Molecular recognition of a Duganella DUF551 domain by a minibinder

A tyrosine, offering both an aromatic face and a hydrogen-bonding hydroxyl, stood near the start of a long loop in the target, a DUF551 domain-containing protein from Duganella. The loop continued through alternating polar and hydrophobic residues, and the site also included two tryptophans. The binder was a helical protein of 66 residues. All structures and binding outcomes described here were computed, not measured.

Target sequence: MFSISFPPIESEVIKFAHKWTEKLVAKDYKAAHEMLRYVAEHPGPSWAHGPNELRGWISNYGSDIPIDDEPNYVVTSISTAAGDRWDNYLDLKPDNEHYSDYVGRLDWWLPLNGEWSNLQASFDLAQVRSCVALF

Starting binder sequence: PPPRKYTDEELDRIIDEGLAAIRAALDAGDRELARAILKAMAKLIIDNGVEMSDEYRDLVLEYRAQ

In silico complex, binder last:
């Protein structure tokens, strides 16, 4: 299982996001889900709750209420995605306004069906013992 | 994200018309049409950064229940 050591380093967080995306490209939603960890106080977004929820969220273009189980949209390779790429947002700061173990946030854009899209995975980053969890 | 293509008023009208079309398709039992409109609406809502309404969510649940 891929993990990030505390304290978080920008390049390690970006590498994690790329690995996570590679699992989605491979349609390995179980592996992608298992890379994410829930912090006890924070349930996370609905798409992070299970592999089927993640697949449904992607296949329904980011809706948290899936229409069906059909693979309408799938994540495709970042390196070959057509169109304009938006800047990801990454802020690694120990929290003062969120919660005690908060250490950052990543907004990560996903390419769908060969093209950059408006689908964004927003992660909180939290310290869990000696590691950093994304959820 | 890309800039929005519609004014708030234009977007509200498009969304209202879409919701009405979903309702009509469901009432007619036309599941393929209802699904197509539900998908187009989800994309429109997400692309334009607007909040997904309770009415839209209720229509998804009705579609799934049939």
């Amino acid at each position: 299982m891929f993990s990030i050591s505390f304290p978080p380093i920008e390049s390690e967080v970006i590498k994690f996001a790329h690995k996570w995306t590679e699992k989605l490209v491979a349609k390995d939603y179980k592996a992608a889900h298992e890379m994410l960890r829930y912090v006890a106080e924070h349930p996370g977004p609905s798409w992070a709750h299970g592999p089927n929820e993640l697949r449904g969220w992607i296949s329904n273009y980011g809706s948290d209420i899936p229409i069906d189980d059909e693979p309408n949209y799938v994540v495709t390779s970042i390196s070959t995605a057509a169109g304009d790429r938006w800047d990801n947002y990454l802020d690694l700061k120990p929290d003062n306004e969120h919660y005690s173990d908060y250490v950052g946030r990543l907004d990560w854009w996903l390419p769908l069906n060969g093209e950059w899209s408006n689908l964004q995975a927003s992660f909180d980053l939290a310290q869990v013992r000696s590691c950093v969890a994304l959820f | 994200p890309p800039p929005r293509k519609y004014t708030d008023e234009e977007l509200d009208r498009i969304i209202d018309e879409g919701l009405a079309a979903i309702r009509a398709a469901l009432d007619a039992g036309d599941r393929e049409l209802a699904r197509a409109i539900l998908k187009a609406m989800a994309k429109l809502i997400i692309d334009n950064g607007v909040e997904m309404s309770d009415e839209y969510r209720d229509l998804v649940l009705e579609y799934r229940a049939q």

In the starting model, the binder's second helix lay against target Tyr61, Ile67 and Asp68, its third helix met target Asp64, Ile65 and Ile67, and its N-terminal prolines reached target Trp86 and Trp109. Each variant was made from, and compared with, the best design so far. All substitutions were in the binder, and target residues are identified as such.

The p.Pro1Glu/p.Ile46Ser change was predicted to hurt binding. Pro1 had rested on target Trp109, and Ile46, in the second helix, on target Tyr61 and Gly62. Both substitutions traded nonpolar surface for polar groups, but the variant could not be placed reliably, so its contacts were unknown.

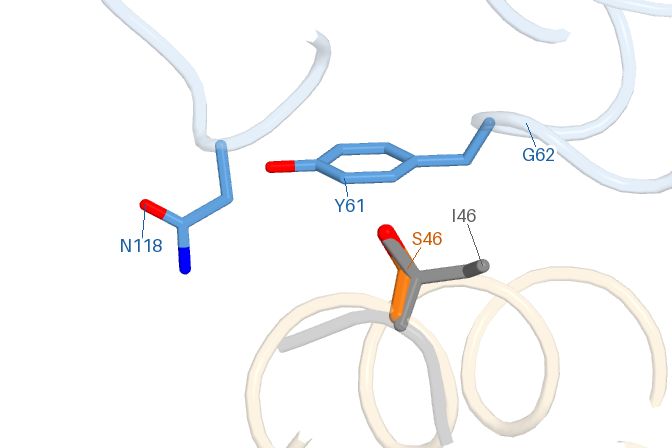
The p.Ile46Ser substitution near target Tyr61, Gly62 and Asn118, with the old side chain gray, the new one orange and target residues blue. Throughout, dashed lines are the polar contacts of just the one model drawn; the text goes by what most predictions agree on, which may be fewer bonds.

As for p.Arg35Ser/p.Val60Phe, the binder ended up with far worse predicted binding. Arg35, in the second helix, had formed a salt bridge with target Asp68, while Val60, in the third, had met target Ile65 and Ile67. No dependable arrangement emerged, and either lost charge pairing or added bulk could have been responsible.

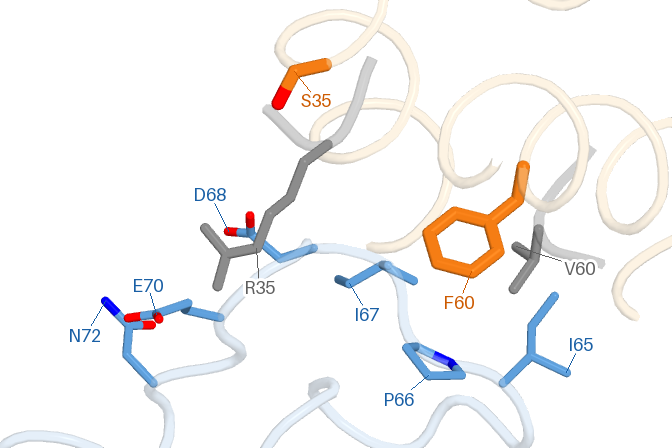
The p.Arg35Ser/p.Val60Phe substitutions near target Ile65, Ile67, Asp68 and Asn72.

The next variant carried p.Pro1Gly/p.Ile46Thr. The computed outcome was an improvement, and it became the best design so far. Thr46 kept contact with target Tyr61, hydrogen-bonded to its backbone and reached target Leu119. Threonine combines branching with a hydroxyl, which plausibly suited this partly polar spot. Gly1 only grazed the tryptophans, but Pro2 took over contact with target Trp109, and Lys39 gained a salt bridge to target Asp68. Either substitution may have contributed.

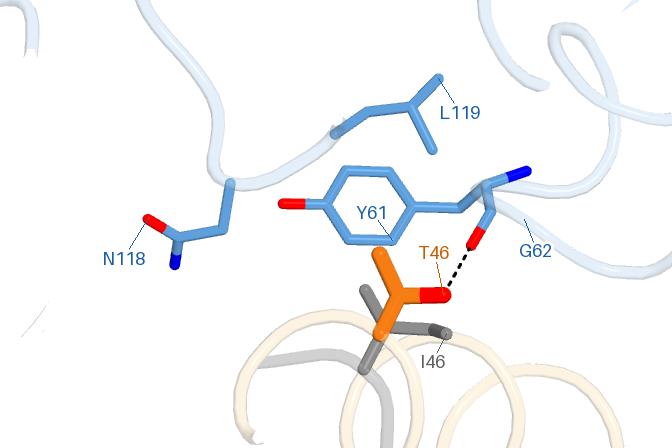
The p.Ile46Thr substitution beside target Tyr61, Gly62, Asn118 and Leu119.

With p.Pro2Leu/p.Lys39Arg, predicted binding deteriorated sharply. Pro2 had touched target Trp86, Trp109 and Asn118, whereas Leu2 found no stable partner. In the second helix, Arg39 kept the salt bridge and bonded to the backbone of target Glu70, but lost lysine's contact with target Ile67. Nonpolar contact thus diminished at both positions, a possible cause of the decline.

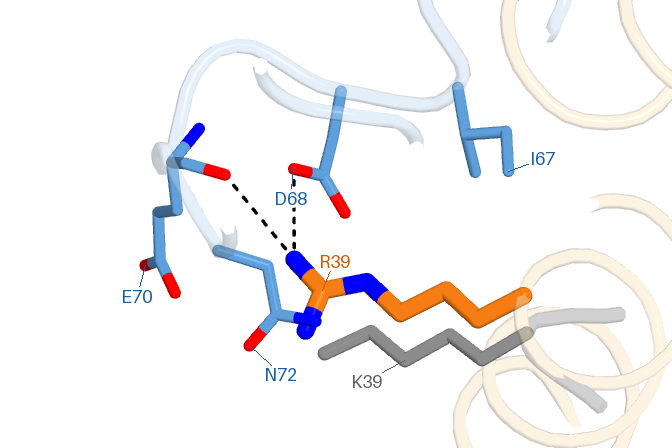
The p.Lys39Arg substitution among target Ile67, Asp68, Glu70 and Asn72.

The p.Asp47Asn/p.Tyr56Leu change seemed to hurt modelled binding badly. Asp47, in the second helix, had hydrogen-bonded to target Tyr61 and Asn118, and a neutral amide is generally a weaker acceptor than a carboxylate. Tyr56, in the third helix, had hardly met the target, though it may have supported the fold. The predicted complex was too uncertain to interpret.

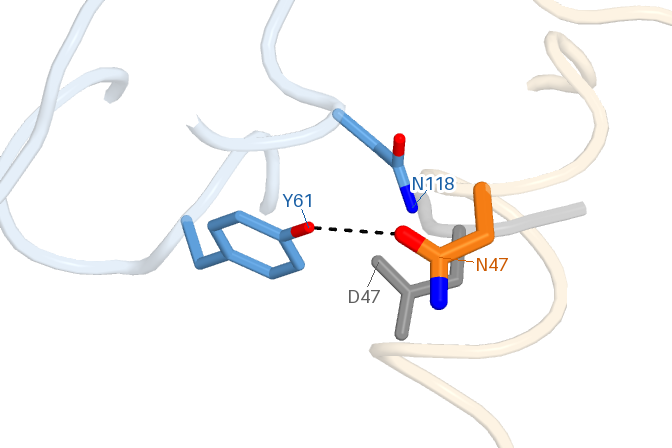
The p.Asp47Asn substitution beside target Tyr61 and Asn118.

As for p.Pro2Met/p.Met52Ser, the binder was expected to bind less well. Met2 retained target Asn118, adding a backbone hydrogen bond, but left both tryptophans. In the loop between the second and third helices, Ser52 only brushed target Ser63, where methionine had covered it and target Gly62. Serine was probably too short to span the gap.

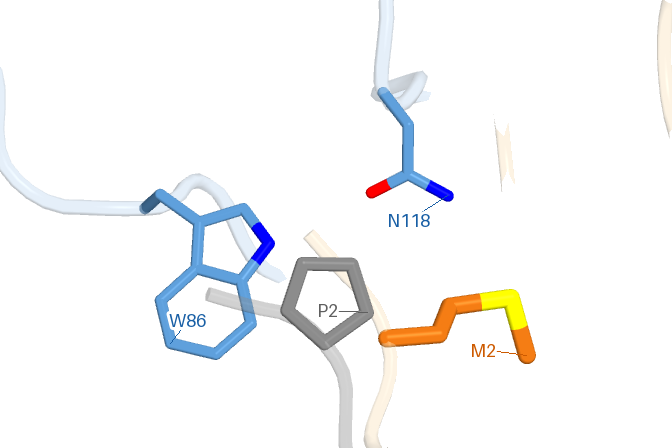
The p.Pro2Met substitution near target Trp86 and Asn118, with the old binder superimposed on the new pose.

Another variant introduced p.Lys39Glu/p.Arg64Ser. The computed outcome was a steep decline. Glu39 put a negative charge where lysine had paired with target Asp68, inviting repulsion. Ser64 removed a third-helix arginine that had bonded to the backbone of target Pro66. Neither explanation could be checked, because the binder's position was uncertain.

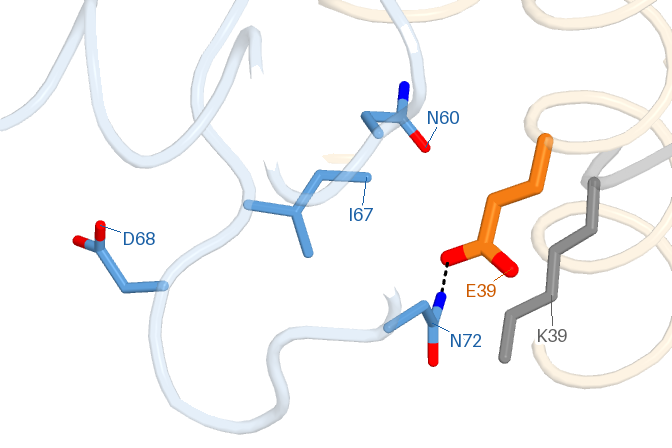
The p.Lys39Glu substitution near target Asn60, Ile67, Asp68 and Asn72.

With p.Pro2Ile/p.Thr46Phe, predicted binding fell below that of the best design so far. Ile2 lost the tryptophans. Phe46 spread across target Tyr61, Gly62, Asn118 and Leu119 but could not supply threonine's hydrogen bond. Elsewhere, the Lys39 salt bridge and Val60's contact with target Ile67 disappeared, suggesting that the binder had shifted.

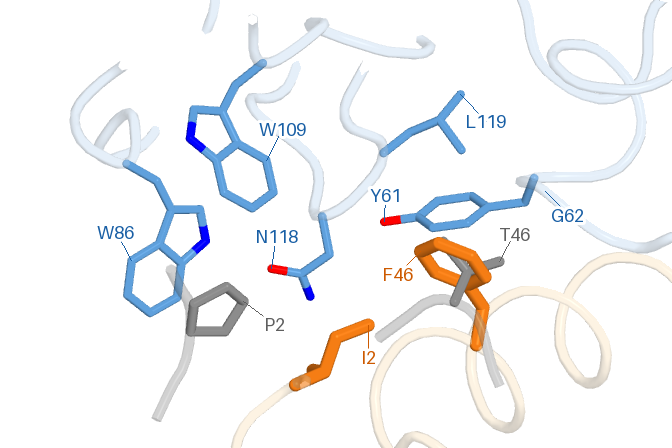
The p.Pro2Ile/p.Thr46Phe substitutions near target Tyr61, Trp86, Trp109 and Asn118.

The p.Lys43Ala/p.Leu61Phe change appeared to weaken predicted binding. Ala43, in the second helix, still touched target Tyr61, and Phe61, in the third, still touched target Ile65. These unchanged partners did not explain the result, although alanine offers an aromatic ring less surface than lysine does.

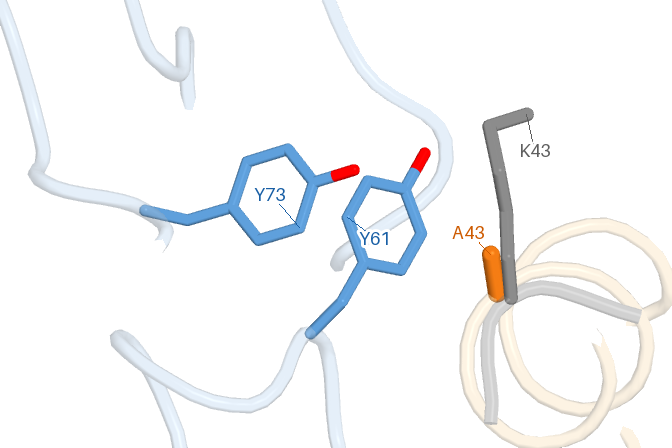
The p.Lys43Ala substitution beside target Tyr61 and Tyr73.

As for p.Pro3Ile/p.Asp47Asn, modelled binding ended up much worse. Ile3 kept proline's contact with target Trp86, but neighbouring Pro2 lost its own. Asn47 preserved the hydrogen bonds to target Tyr61 and Asn118. Both variants containing Asn47 had now fared very poorly, hinting that the charge mattered, though neither isolated it.

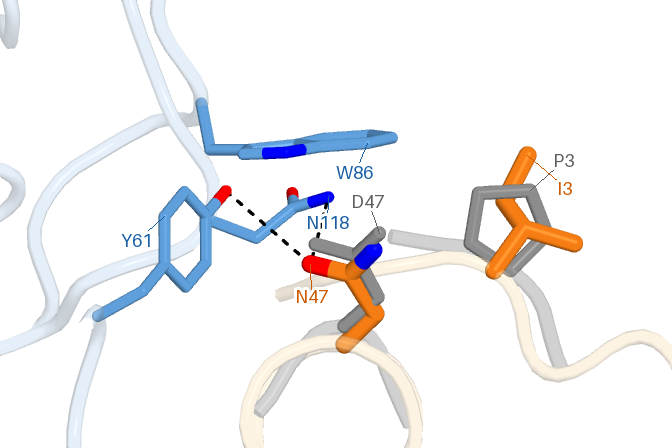
The p.Pro3Ile/p.Asp47Asn substitutions beside target Tyr61, Trp86 and Asn118.

The binder next received p.Lys39Leu/p.Met52Gln. Predicted binding improved, and both substitutions were carried forward. Leu39 gave up lysine's salt bridge and hydrogen bond but fitted against target Asn60, Ile67 and Asn72, while Arg35 regained a hydrogen bond to target Asn72. Gln52 bonded to the backbone of target Gly62 and Asp64. A nonpolar group beside isoleucine and an amide facing exposed backbone were both plausible gains, and their effects could not be separated.

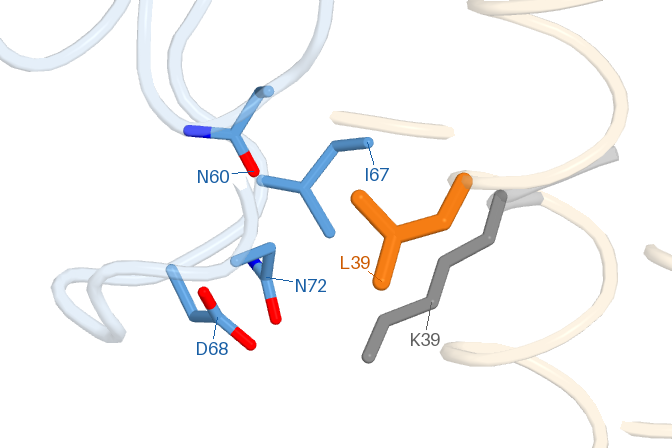
The p.Lys39Leu substitution among target Asn60, Ile67, Asp68 and Asn72.

With p.Pro3Trp/p.Arg57Tyr, computed binding deteriorated. Trp3 stayed against target Trp86, although Pro2 lost target Asn118. In the third helix, Tyr57 maintained contact with target Ile65 but forfeited arginine's salt bridge to target Asp64. The ring apparently replaced only the nonpolar part of arginine's role.

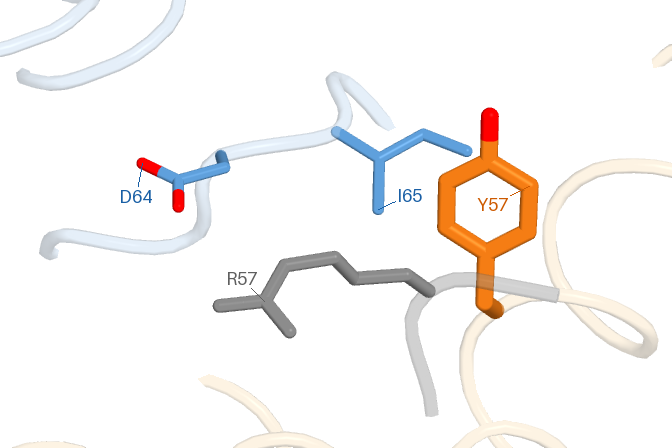
The p.Arg57Tyr substitution beside target Asp64 and Ile65.

The p.Leu61Tyr/p.Arg64Met change was predicted to hurt considerably. Tyr61 of the binder met target Ile65, as leucine had. Met64 touched target Ile67 but could not reproduce arginine's hydrogen bond to the backbone of target Pro66. That loss, or a poorer fit of the aromatic ring, may have contributed.

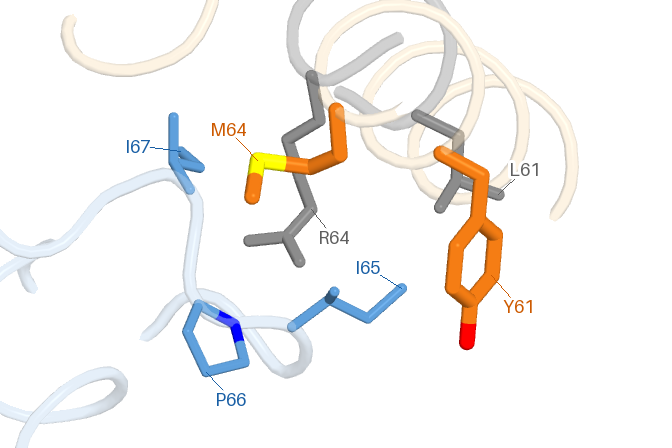
The p.Leu61Tyr/p.Arg64Met substitutions near target Ile65, Pro66 and Ile67.

As for p.Pro3Asn/p.Gln52Ile, the binder came out with weaker predicted binding. Asn3 still reached target Trp86, but Pro2 no longer did. Ile52 touched only target Ser63 and, lacking an amide, surrendered glutamine's bonds to the target backbone.

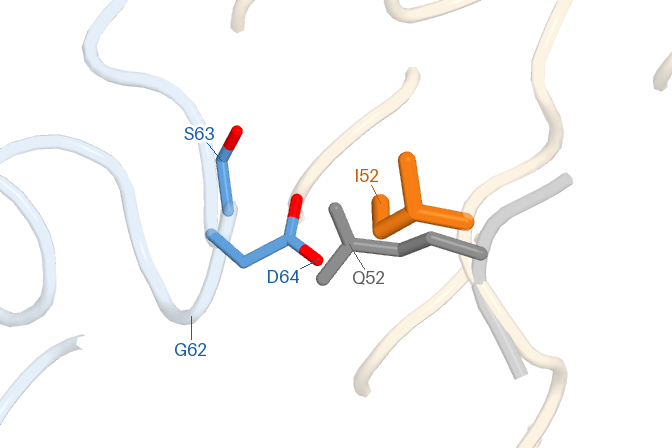
The p.Gln52Ile substitution beside target Gly62, Ser63 and Asp64.

A further variant restored two starting residues, p.Gly1Pro/p.Gln52Met. The computed outcome was a decline. Pro1, like glycine, only skimmed the tryptophans. Met52 lay against target Ser63 and Asp64, as glutamine had, but without the hydrogen bonds. This pointed to the value of the amide, although an effect of Pro1 was not excluded.

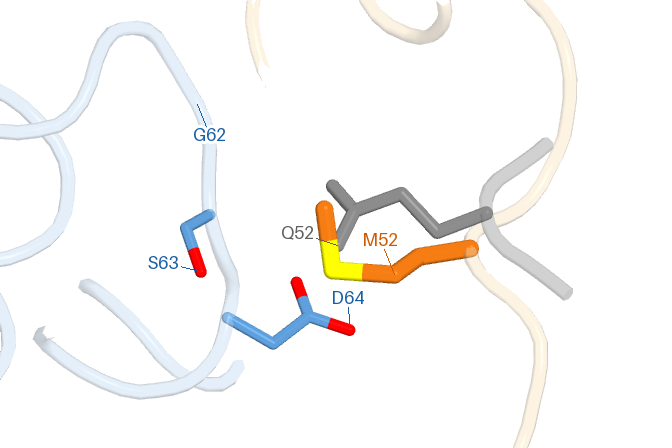
The p.Gln52Met substitution beside target Gly62, Ser63 and Asp64.

With p.Ala42Val/p.Tyr63His, predicted binding improved, giving a new best design so far. Ala42, in the second helix, had scarcely reached the target, whereas Val42 met target Ser63 and Ile67, presumably filling spare space. His63, in the third helix, kept tyrosine's contact with target Ile67. Tyr56 gained a hydrogen bond to target Ser63, while Leu39 lost touch with target Asn60. Valine offered the more visible explanation but was not tested alone.

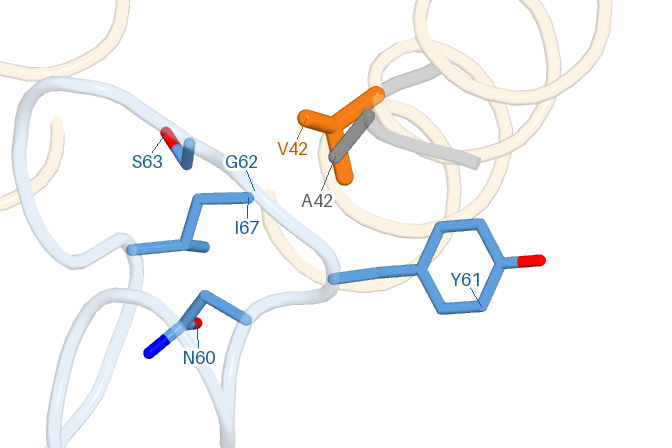
The p.Ala42Val substitution among target Asn60, Tyr61, Ser63 and Ile67.

The p.Thr46Gln/p.Val60Ile change seemed to damage modelled binding severely. Gln46 exchanged the bond to the backbone of target Tyr61 for bonds with target Asn118, and lost target Leu119. Asp47 lost its side-chain bond to target Asn118, gaining a backbone one. Ile60 kept valine's partners, so the longer glutamine may have disrupted a well-matched polar network.

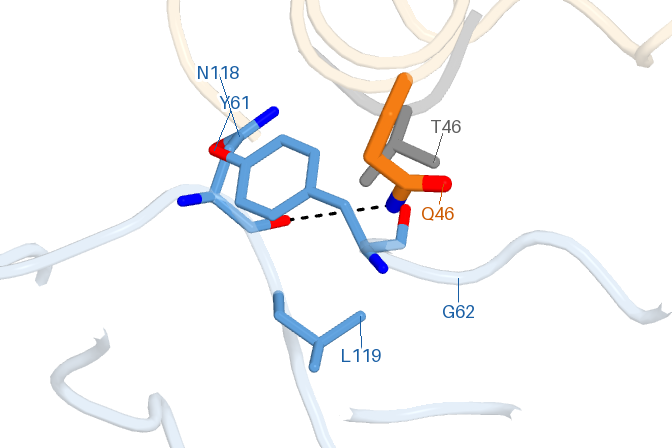
The p.Thr46Gln substitution beside target Tyr61, Gly62, Asn118 and Leu119.

As for p.Thr46Ile/p.Arg64Val, predicted binding ended up far worse, and no trustworthy placement was found. Ile46 removed the hydroxyl that had bonded to target Tyr61. Arg64 had by then been only marginally in contact with the target, but valine is less favourable in a helix and may have affected the binder itself.

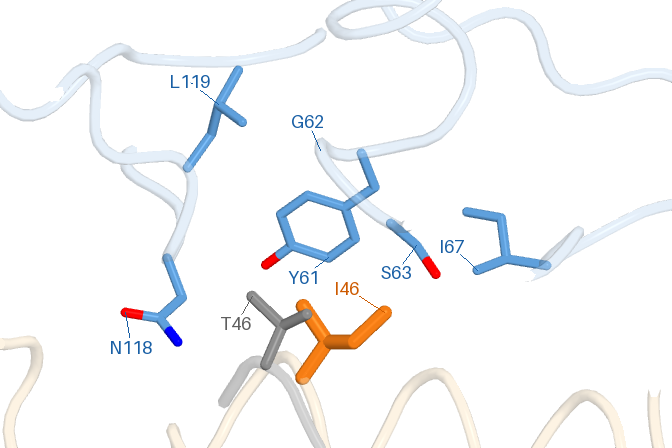
The p.Thr46Ile substitution near target Tyr61, Gly62, Asn118 and Leu119.

The best design overall carried p.Pro1Gly/p.Lys39Leu/p.Ala42Val/p.Ile46Thr/p.Met52Gln/p.Tyr63His. Its predicted binding was far better than that of the starting binder, and its interface was modelled with confidence.

Final binder sequence: GPPRKYTDEELDRIIDEGLAAIRAALDAGDRELARAILLAMVKLITDNGVEQSDEYRDLVLEHRAQ

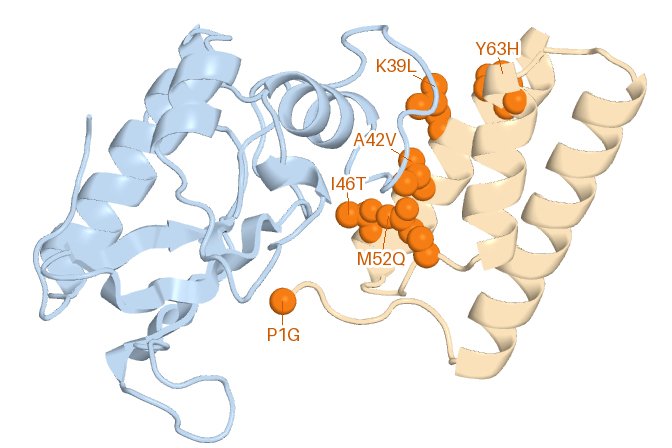
The whole final complex, with the target pale blue, the binder pale orange and side chains that differ from the start shown as orange spheres.

Because substitutions came in pairs, preferences at single positions remained inferences. Around target Tyr61, the predictions favoured a small hydroxyl-bearing residue at binder position 46, a carboxylate at 47 and a long side chain at 43. The exposed backbone of target Gly62 and Asp64 suited the amide of Gln52. Target Ile65 and Ile67 were best covered by aliphatic binder residues, Leu38, Leu39, Val42, Val60 and Leu61, joined by His63. Arg35 and Arg57 complemented target Asp68 and Asp64, respectively, while Pro2 and Pro3 supplied rigid rings for the target tryptophans.

The predictions argued against replacing those prolines, neutralizing Asp47, placing an acid at 39, enlarging position 46 or 60, or putting an aromatic ring at 61. They also favoured keeping Arg64 despite its marginal contact, since every variant lacking it declined steeply. Overall, they favoured compact nonpolar contacts combined with hydrogen bonds to the backbone of the target's loop.